# Substitutions in a minibinder against a bacterial NUDIX domain-containing protein

The binder covers a varied surface on its target, a bacterial NUDIX domain-containing protein: a basic patch, a loop bearing tryptophan, leucine and arginine, and a neighbouring site of mixed charge. The binder has 67 residues and three helices.

Target sequence: MRHLTTRYHIDTPEDFITANQQTMLTRLATRAIVVRENQILMLYTQRYHDYSLPGGGVDAGEDIEQGLIRELQEETGAQDIRNINAFGLYEEYRPWLRDGHTSVNMLSYCFTCDIDNQLAETQFEAHEINNGMMPVWIDIDEAIEHNLETIANSSKKGLSIERETFLLKLIKQELLSQY

Starting binder: ESAAEAAESREALIDLIEALLREILRLAASGKISPETAQELYDLIMRIARLGGANYDDSDYDSYVRR

The two are predicted to dock like this:
């Protein structure tokens, strides 16, 4: 799939990554783009004050499409996930201090897809519930504006908000420009 | 009341843990501490969080950094 961008987080600048490649983890993730008229299916996370695309890491023994379907179902209750098409690859380097690592090269495979009109029950993990995560349909301009406000003004913004806001702007430009 | 106070205290402890973890990453990236020292500090902070009753473990850290 096409390469959208490569971003280095401020705490893992390119020089740090180059010097520490031997302790870098590579992680595959999936992100779901489900649009309906002028709205997009997002997750709002109260702790970090952001809107993010449904998605997450690909599990062991799971291919990328399986990971996409699993995460979308778990985080939103989406049903009858179909018409999965490649949108683009978002590459980033991020901090990761676990199991002998110093950084992660996260490869986010983003897909457009369609779902049934009705959502089932979500299957959030405990820390997702604790962070106040919930699925919402939201106007894409409203999601972008809210995330930009959080980037500018919040001391609690998460590490992913720049990725999500970049993706939302691109989704609007390519898929929702008439709105 | 007591549950509300415990939740508020846990939230504040988690904020502190995440602030400390961010600072450790910043120091490592600037070269002021080695990656090995950063790992030792991470392990220490996680041990203190466990003993302090925050119920903040590797999965909470993974959630913070992977989203």
């Amino acid at each position: 799939m096409r390469h959208l961008t490569t971003r280095y987080h401020i705490d893992t600048p390119e020089d740090f990554i180059t010097a520490n490649q031997q302790t870098m983890l590579t992680r595959l993730a999936t992100r779901a783009i489900v649009v309906r008229e002028n709205q997009i299916l997002m997750l709002y996370t109260q702790r970090y004050h952001d809107y993010s695309l449904p998605g997450g890491g690909v599990d062991a023994g799971e291919d990328i499409e399986q990971g996409l379907i699993r995460e979308l179902q778990e985080e939103t209750g989406a049903q009858d996930i179909r018409n999965i098409n490649a949108f683009g690859l978002y590459e980033e380097y991020r901090p990761w201090l676990r199991d002998g690592h110093t950084s992660v090269n996260m490869l986010s495979y983003c897909f457009t897809c369609d779902i049934d009109n009705q959502l089932a029950e979500t299957q959030f993990e405990a820390h997702e519930i604790n962070n106040g995560m919930m699925p919402v349909w939201i106007d894409i301009d409203e999601a972008i504006e809210h995330n930009l406000e959080t980037i500018a003004n919040s001391s609690k913004k998460g590490l992913s908000i720049e990725r999500e806001t970049f993706l939302l702007k691109l989704i609007k430009q390519e898929l929702l420009s008439q709105y | 009341e007591s549950a509300a106070e415990a939740a508020e205290s846990r939230e504040a402890l988690i904020d502190l843990i995440e602030a400390l973890l961010r600072e450790i990453l910043r120091l490592a990236a600037s070269g002021k501490i080695s990656p090995e020292t950063a790992q030792e500090l991470y392990d220490l902070i996680m041990r203190i969080a466990r003993l302090g009753g925050a119920n903040y473990d590797d999965s909470d850290y993974d959630s913070y950094v992977r989203r």

All structures and outcomes here are computed, and none is measured. Each trial modifies the incumbent, the best design so far. Target residues are marked as such, and all others are the binder's.

## Trial 1: A28->K/V65->W

A28 in helix 1 grazes target F16. V65 in helix 3 rests against target W96 and L159, and its backbone hydrogen-bonds to target R94. The prediction is essentially unaltered binding, so the incumbent stays. K28 packs against target F16, while W65 trades target W96 for P95. D62 loses packing against target W96 and R98, which may offset any gain.

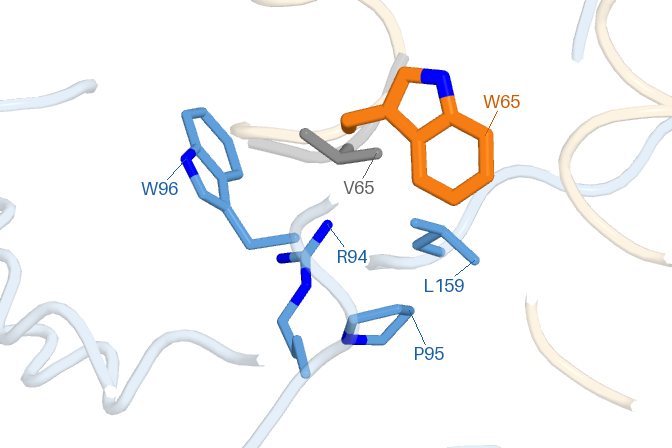
V65->W, with the old side chain gray, the new one orange, and target R94, P95, W96 and L159 blue. The close-ups each come from a single predicted structure, whose polar contacts are dashed; the discussion ignores those that don't recur across predictions.

## Trial 2: I14->V/Q39->H/G52->I/D58->K

I14 in helix 1 touches target R47, and Q39 in helix 2 meets target L97, G100 and H101. G52 has no stable contact, and D58 in helix 3 forms a salt bridge with target R98. Applied to the incumbent, the set is predicted to be binding-neutral and is not kept. V14 retains its packing and H39 the hydrogen bond to target H101. K58 faces a like charge, suggesting that the original salt bridge is dispensable here.

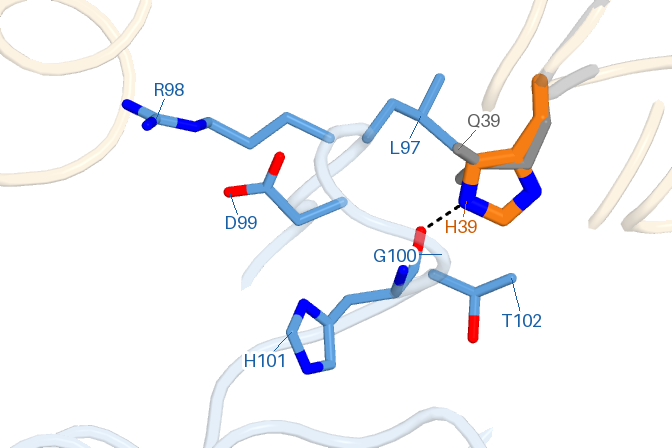
Q39->H beside target residues L97 to T102.

## Trial 3: A29->L/D60->S

A29 in helix 1 lies against target F16, and D60 in helix 3 only brushes target H127. The pair seems not to matter for predicted binding and is dropped. The larger L29 also reaches target P95 and S103, while S60 remains peripheral. Extra packing here apparently adds little.

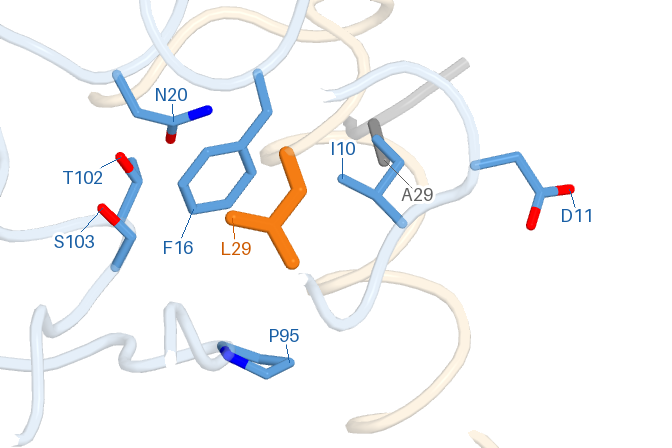
A29->L among target F16, N20, P95 and S103.

## Trial 4: D15->S/A29->L/D58->L/Y64->F

D15 in helix 1 forms salt bridges with target R47 and K156, as D58 does with target R98. A29 touches target F16, and Y64 in helix 3 meets target Y48 and L159. This variant loses to the incumbent in predicted binding. It cannot be placed reliably on the target, though removing acids that face basic residues is a plausible cost.

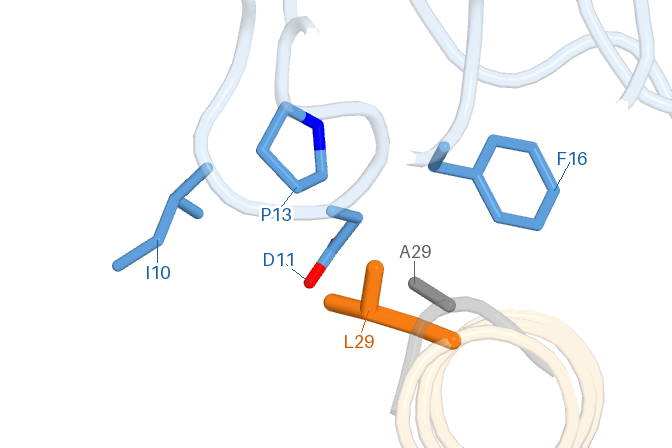
A29->L near target I10, D11, P13 and F16.

## Trial 5: P35->Q/Y42->V

In helix 2, P35 contacts target T102, and Y42 lies against target L97 and R98. Computed binding is about unchanged, and the incumbent stands. The variant's placement is uncertain, so this is weak evidence that either contact is expendable.

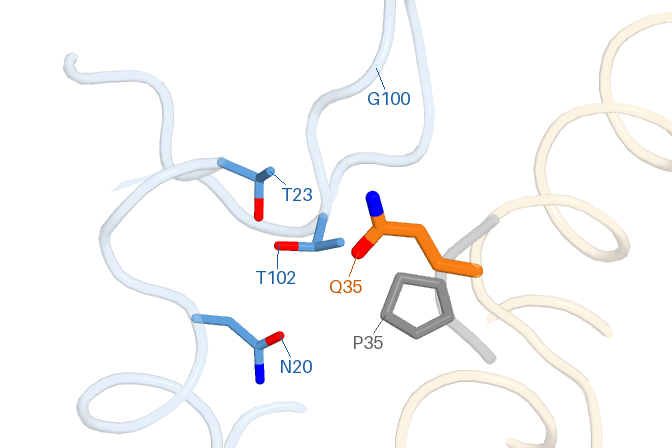
P35->Q with target N20, T23, G100 and T102.

## Trial 6: E11->Y/Q39->E

E11 in helix 1 pairs with target R47 and K156, and Q39 hydrogen-bonds to the backbone of target H101. Together the substitutions are predicted to disfavor binding and are discarded. No dependable geometry emerges. Tyrosine cannot form salt bridges and glutamate lacks glutamine's hydrogen-bond donor, but neither loss is isolated as the cause.

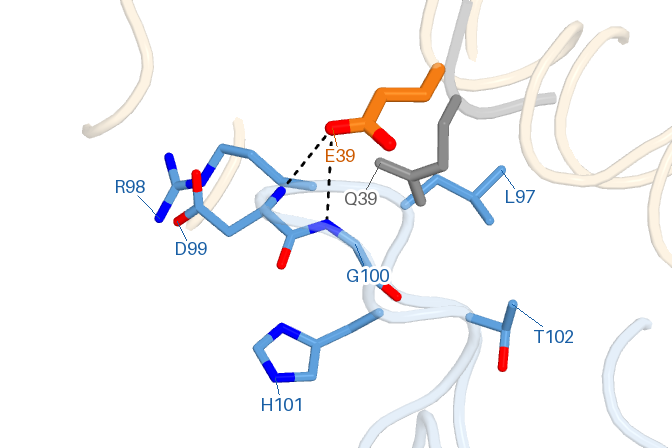
Q39->E alongside target residues L97 to T102.

## Trial 7: I24->Y/A28->D/R66->Y/R67->M

In helix 1, I24 and A28 graze target L97 and F16, respectively. R66, ending helix 3, touches target R27 and W96 and pairs with target E125. The terminal R67 pairs with target E75 and hydrogen-bonds to target S52 and G55. The set seems to hurt predicted binding and is dropped. Its contacts are unresolved, but methionine cannot reproduce the polar side-chain bonds of R67, which may contribute.

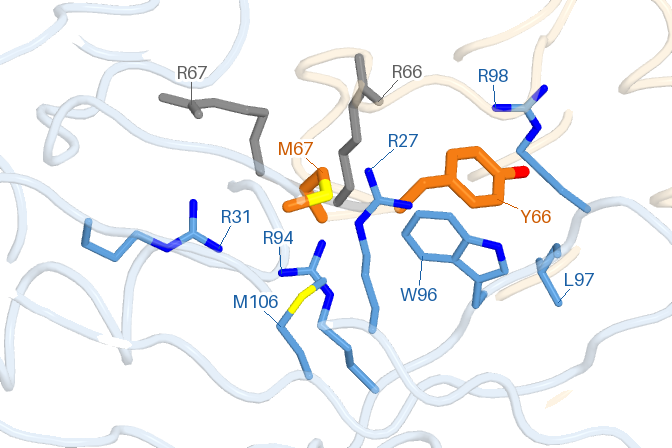
R67->M and R66->Y near target R27, R31, R94, W96 and M106.

## Trial 8: E11->Y/A29->Y/Y61->F/R66->S

E11 pairs with target R47 and K156, A29 touches target F16, and R66 sits by target R27, W96 and E125. Y61 in helix 3 meets target L97 and R98, hydrogen-bonding to the leucine's backbone. The variant roughly ties in predicted binding and is not adopted. Without a trustworthy placement, contacts cannot explain the tie, although E11->Y evidently does not always bring a decline.

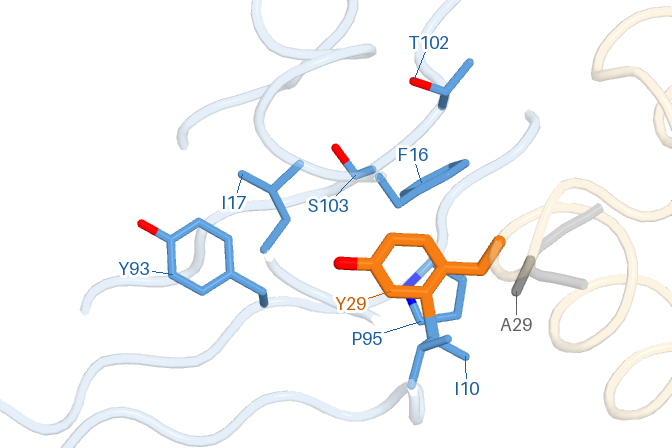
A29->Y among target I10, F16, Y93 and P95.

## Trial 9: D15->Q/Q39->L

D15 bridges target R47 and K156, and Q39 bonds to the backbone of target H101. Modelled binding is largely unaltered, leaving the incumbent in place. Q15 merely touches target K156, and L39 packs against target L97, G100 and T102. Either the lost polar bonds matter little or the leucine's nonpolar packing compensates.

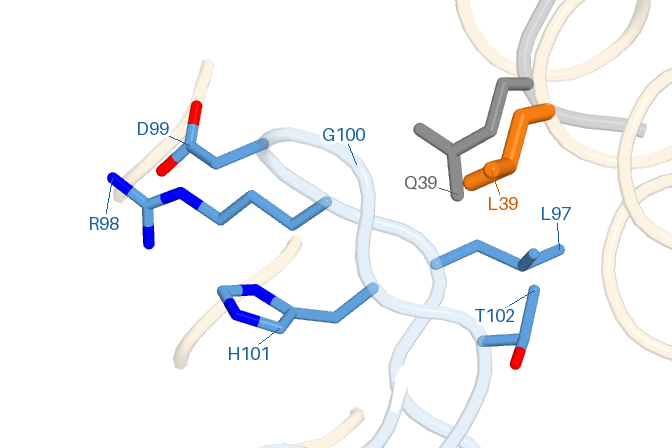
Q39->L next to target residues L97 to T102.

## Trial 10: A28->H/Y42->R/D60->S/R66->L

A28 and D60 barely reach target F16 and H127, respectively, and Y42 rests against target L97 and R98. R66 pairs with target E125 but lies close to the positive target R27. The combination is predicted to favor binding strongly and becomes the incumbent.

H28 packs against target L97 and T102, and R42 hydrogen-bonds to the backbone of target L97 despite the nearby target R98. L66 lies against target R27, W96 and V104, while S60 stays marginal. The gain may reflect a closer hold on the loop, together with an aliphatic side chain replacing a repelled charge. No substitution is isolated, though D60->S brings no evident gain in trial 3.

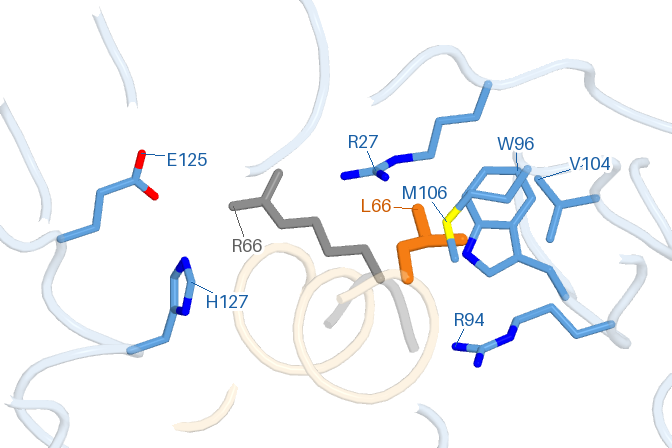
R66->L among target R27, W96, V104, M106 and E125.

## Trial 11: A38->M/S59->E/Y64->W/L66->K

A38 in helix 2 touches target L97, and S59 in helix 3 hydrogen-bonds to target H127. Y64 meets target Y48 and L159, and L66 meets target R27, W96 and V104. These substitutions seem to hurt predicted binding severely and are rejected. No reliable arrangement is found. Lysine may restore repulsion from target R27, and the larger residues at 38 and 64 may crowd the interface.

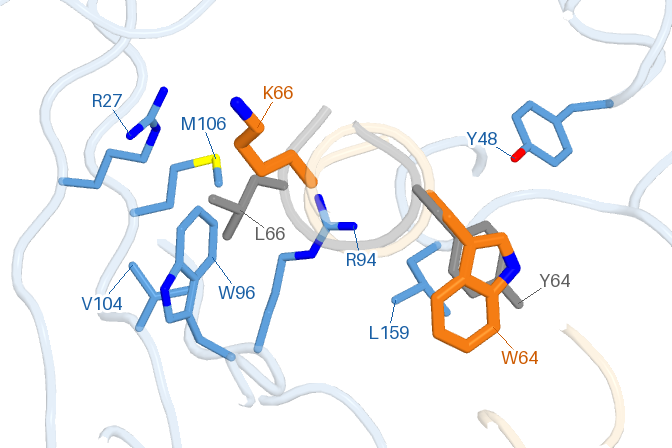
L66->K and Y64->W with target R27, Y48, W96, V104 and L159.

## Trial 12: V65->K/R67->Q

V65 packs against target W96. R67 pairs with target E75, touches target M133 and hydrogen-bonds to target S52, L53 and G55. The variant loses heavily in predicted binding, and the incumbent remains. Its placement is doubtful, but glutamine cannot keep the salt bridge and lysine puts charge at a nonpolar contact, so either could be responsible.

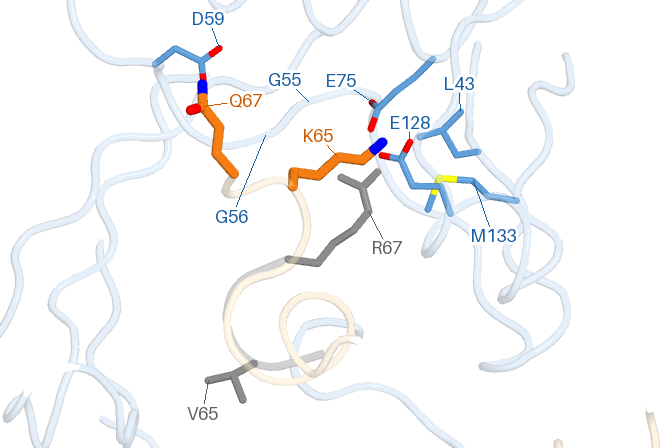
R67->Q and V65->K laid onto the incumbent's pose, near target G55, E75 and M133.

## Trial 13: D15->E/R26->E

In helix 1, D15 bridges target R47 and K156, and R26 lies against target D11. The prediction is impaired binding, and neither substitution is kept. E15 retains only target K156, while E26 confronts the negative target D11. Salt bridges from E18 to target R47 and from D58 to target R98 also disappear. Poorer charge complementarity is the likely cause.

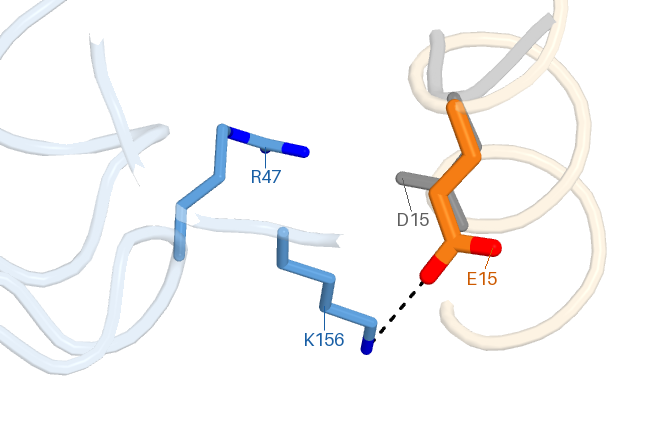
D15->E beside target R47 and K156.

## Trial 14: E11->D/D62->V

E11 pairs with target R47 and K156, and D62 in helix 3 pairs with target R98. Applied to the incumbent, these substitutions greatly favor predicted binding, and both are carried forward. The binder's shorter D11 keeps only target R47, while V62 gives up the salt bridge and packs against target W96 and R98. H28 gains contact with target P95 and a hydrogen bond to the backbone of target T102. Nonpolar packing on the tryptophan may outweigh the lost ion pairs, but the two substitutions are not tested separately.

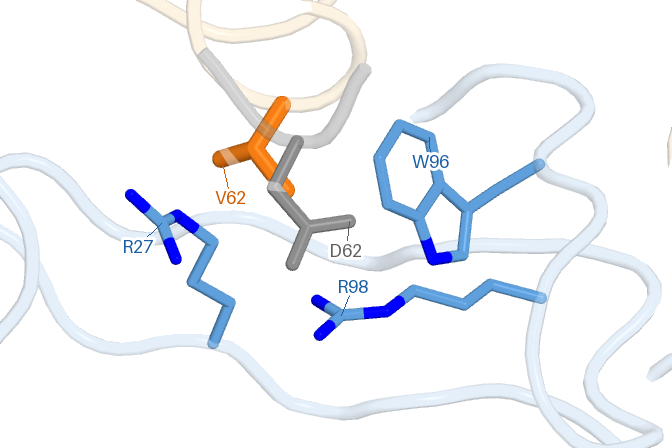
D62->V with target R27, W96 and R98.

## Trial 15: I14->V/I24->V

I14 rests against target R47, and I24 only brushes target L97. Shortening both seems to hurt predicted binding badly, so the incumbent stays. The valines keep the same contacts, which leaves the large drop poorly explained, although H28 loses its packing against target P95 and its bond to target T102. Because I14->V is tolerated in the trial 2 combination, a subtle shift of helix 1 involving I24->V or the newer background is possible.

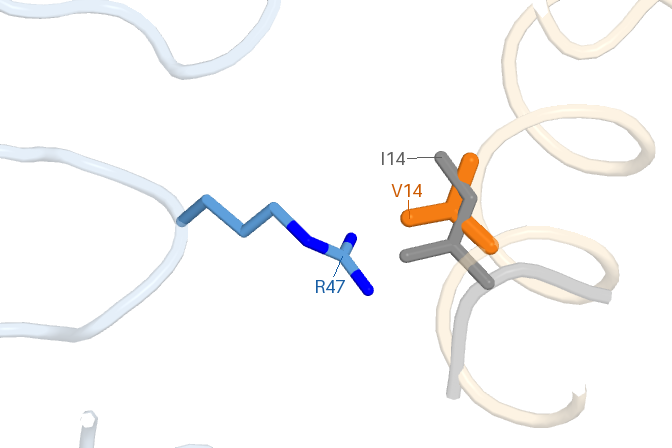
I14->V beside target R47.

## Trial 16: E18->R/Y61->Q

E18 in helix 1 pairs with target R47 and hydrogen-bonds to target Y48. Y61 lies against target W96 and L97 and bonds to the latter's backbone. The variant loses by a wide margin in predicted binding and is discarded. Its contacts cannot be assigned with confidence. Charge reversal beside target R47 and loss of the aromatic ring are both plausible causes.

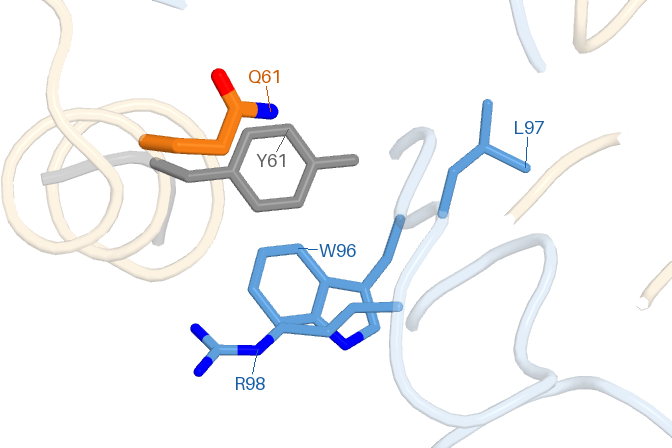
Y61->Q near target W96, L97 and R98.

## Final design: E11->D/A28->H/Y42->R/D60->S/D62->V/R66->L

The best design combines trials 10 and 14. It has a confidently modelled interface and is predicted to bind far better than the starting binder.

Final sequence: ESAAEAAESRDALIDLIEALLREILRLHASGKISPETAQELRDLIMRIARLGGANYDDSSYVSYVLR

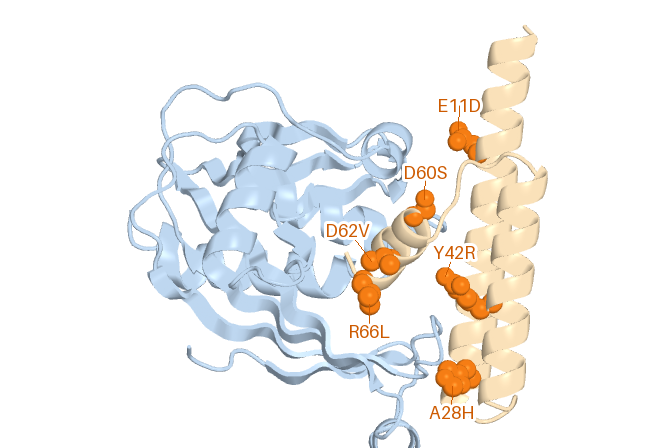
The final complex, with the target pale blue, the binder pale orange and the side chains that differ from the start as orange spheres.

## What the target wants from a binder

The predictions favor an acidic face on helix 1, with D11, D15 and E18 toward the patch formed by target R47 and K156, although not every salt bridge is needed. They also favor keeping the basic R26 opposite target D11, and isoleucines at 14 and 24.

Around target P95 to R98, they favor nonpolar or aromatic packing from L25, Y61, V62 and V65, with H28, R42 and Y61 hydrogen-bonding to the target's backbone. Near the binder's C-terminus, the preferred arrangement has aromatic Y64 against target Y48 and L159, aliphatic L66 beside target R27 and W96, and basic R67 reaching target E75.

The predictions argue against positive charge at 18, 65 or 66, an acid at 26, losing the ring at 61, shortening both isoleucines, and replacing R67. Each preference is inferred from substitutions made in combination.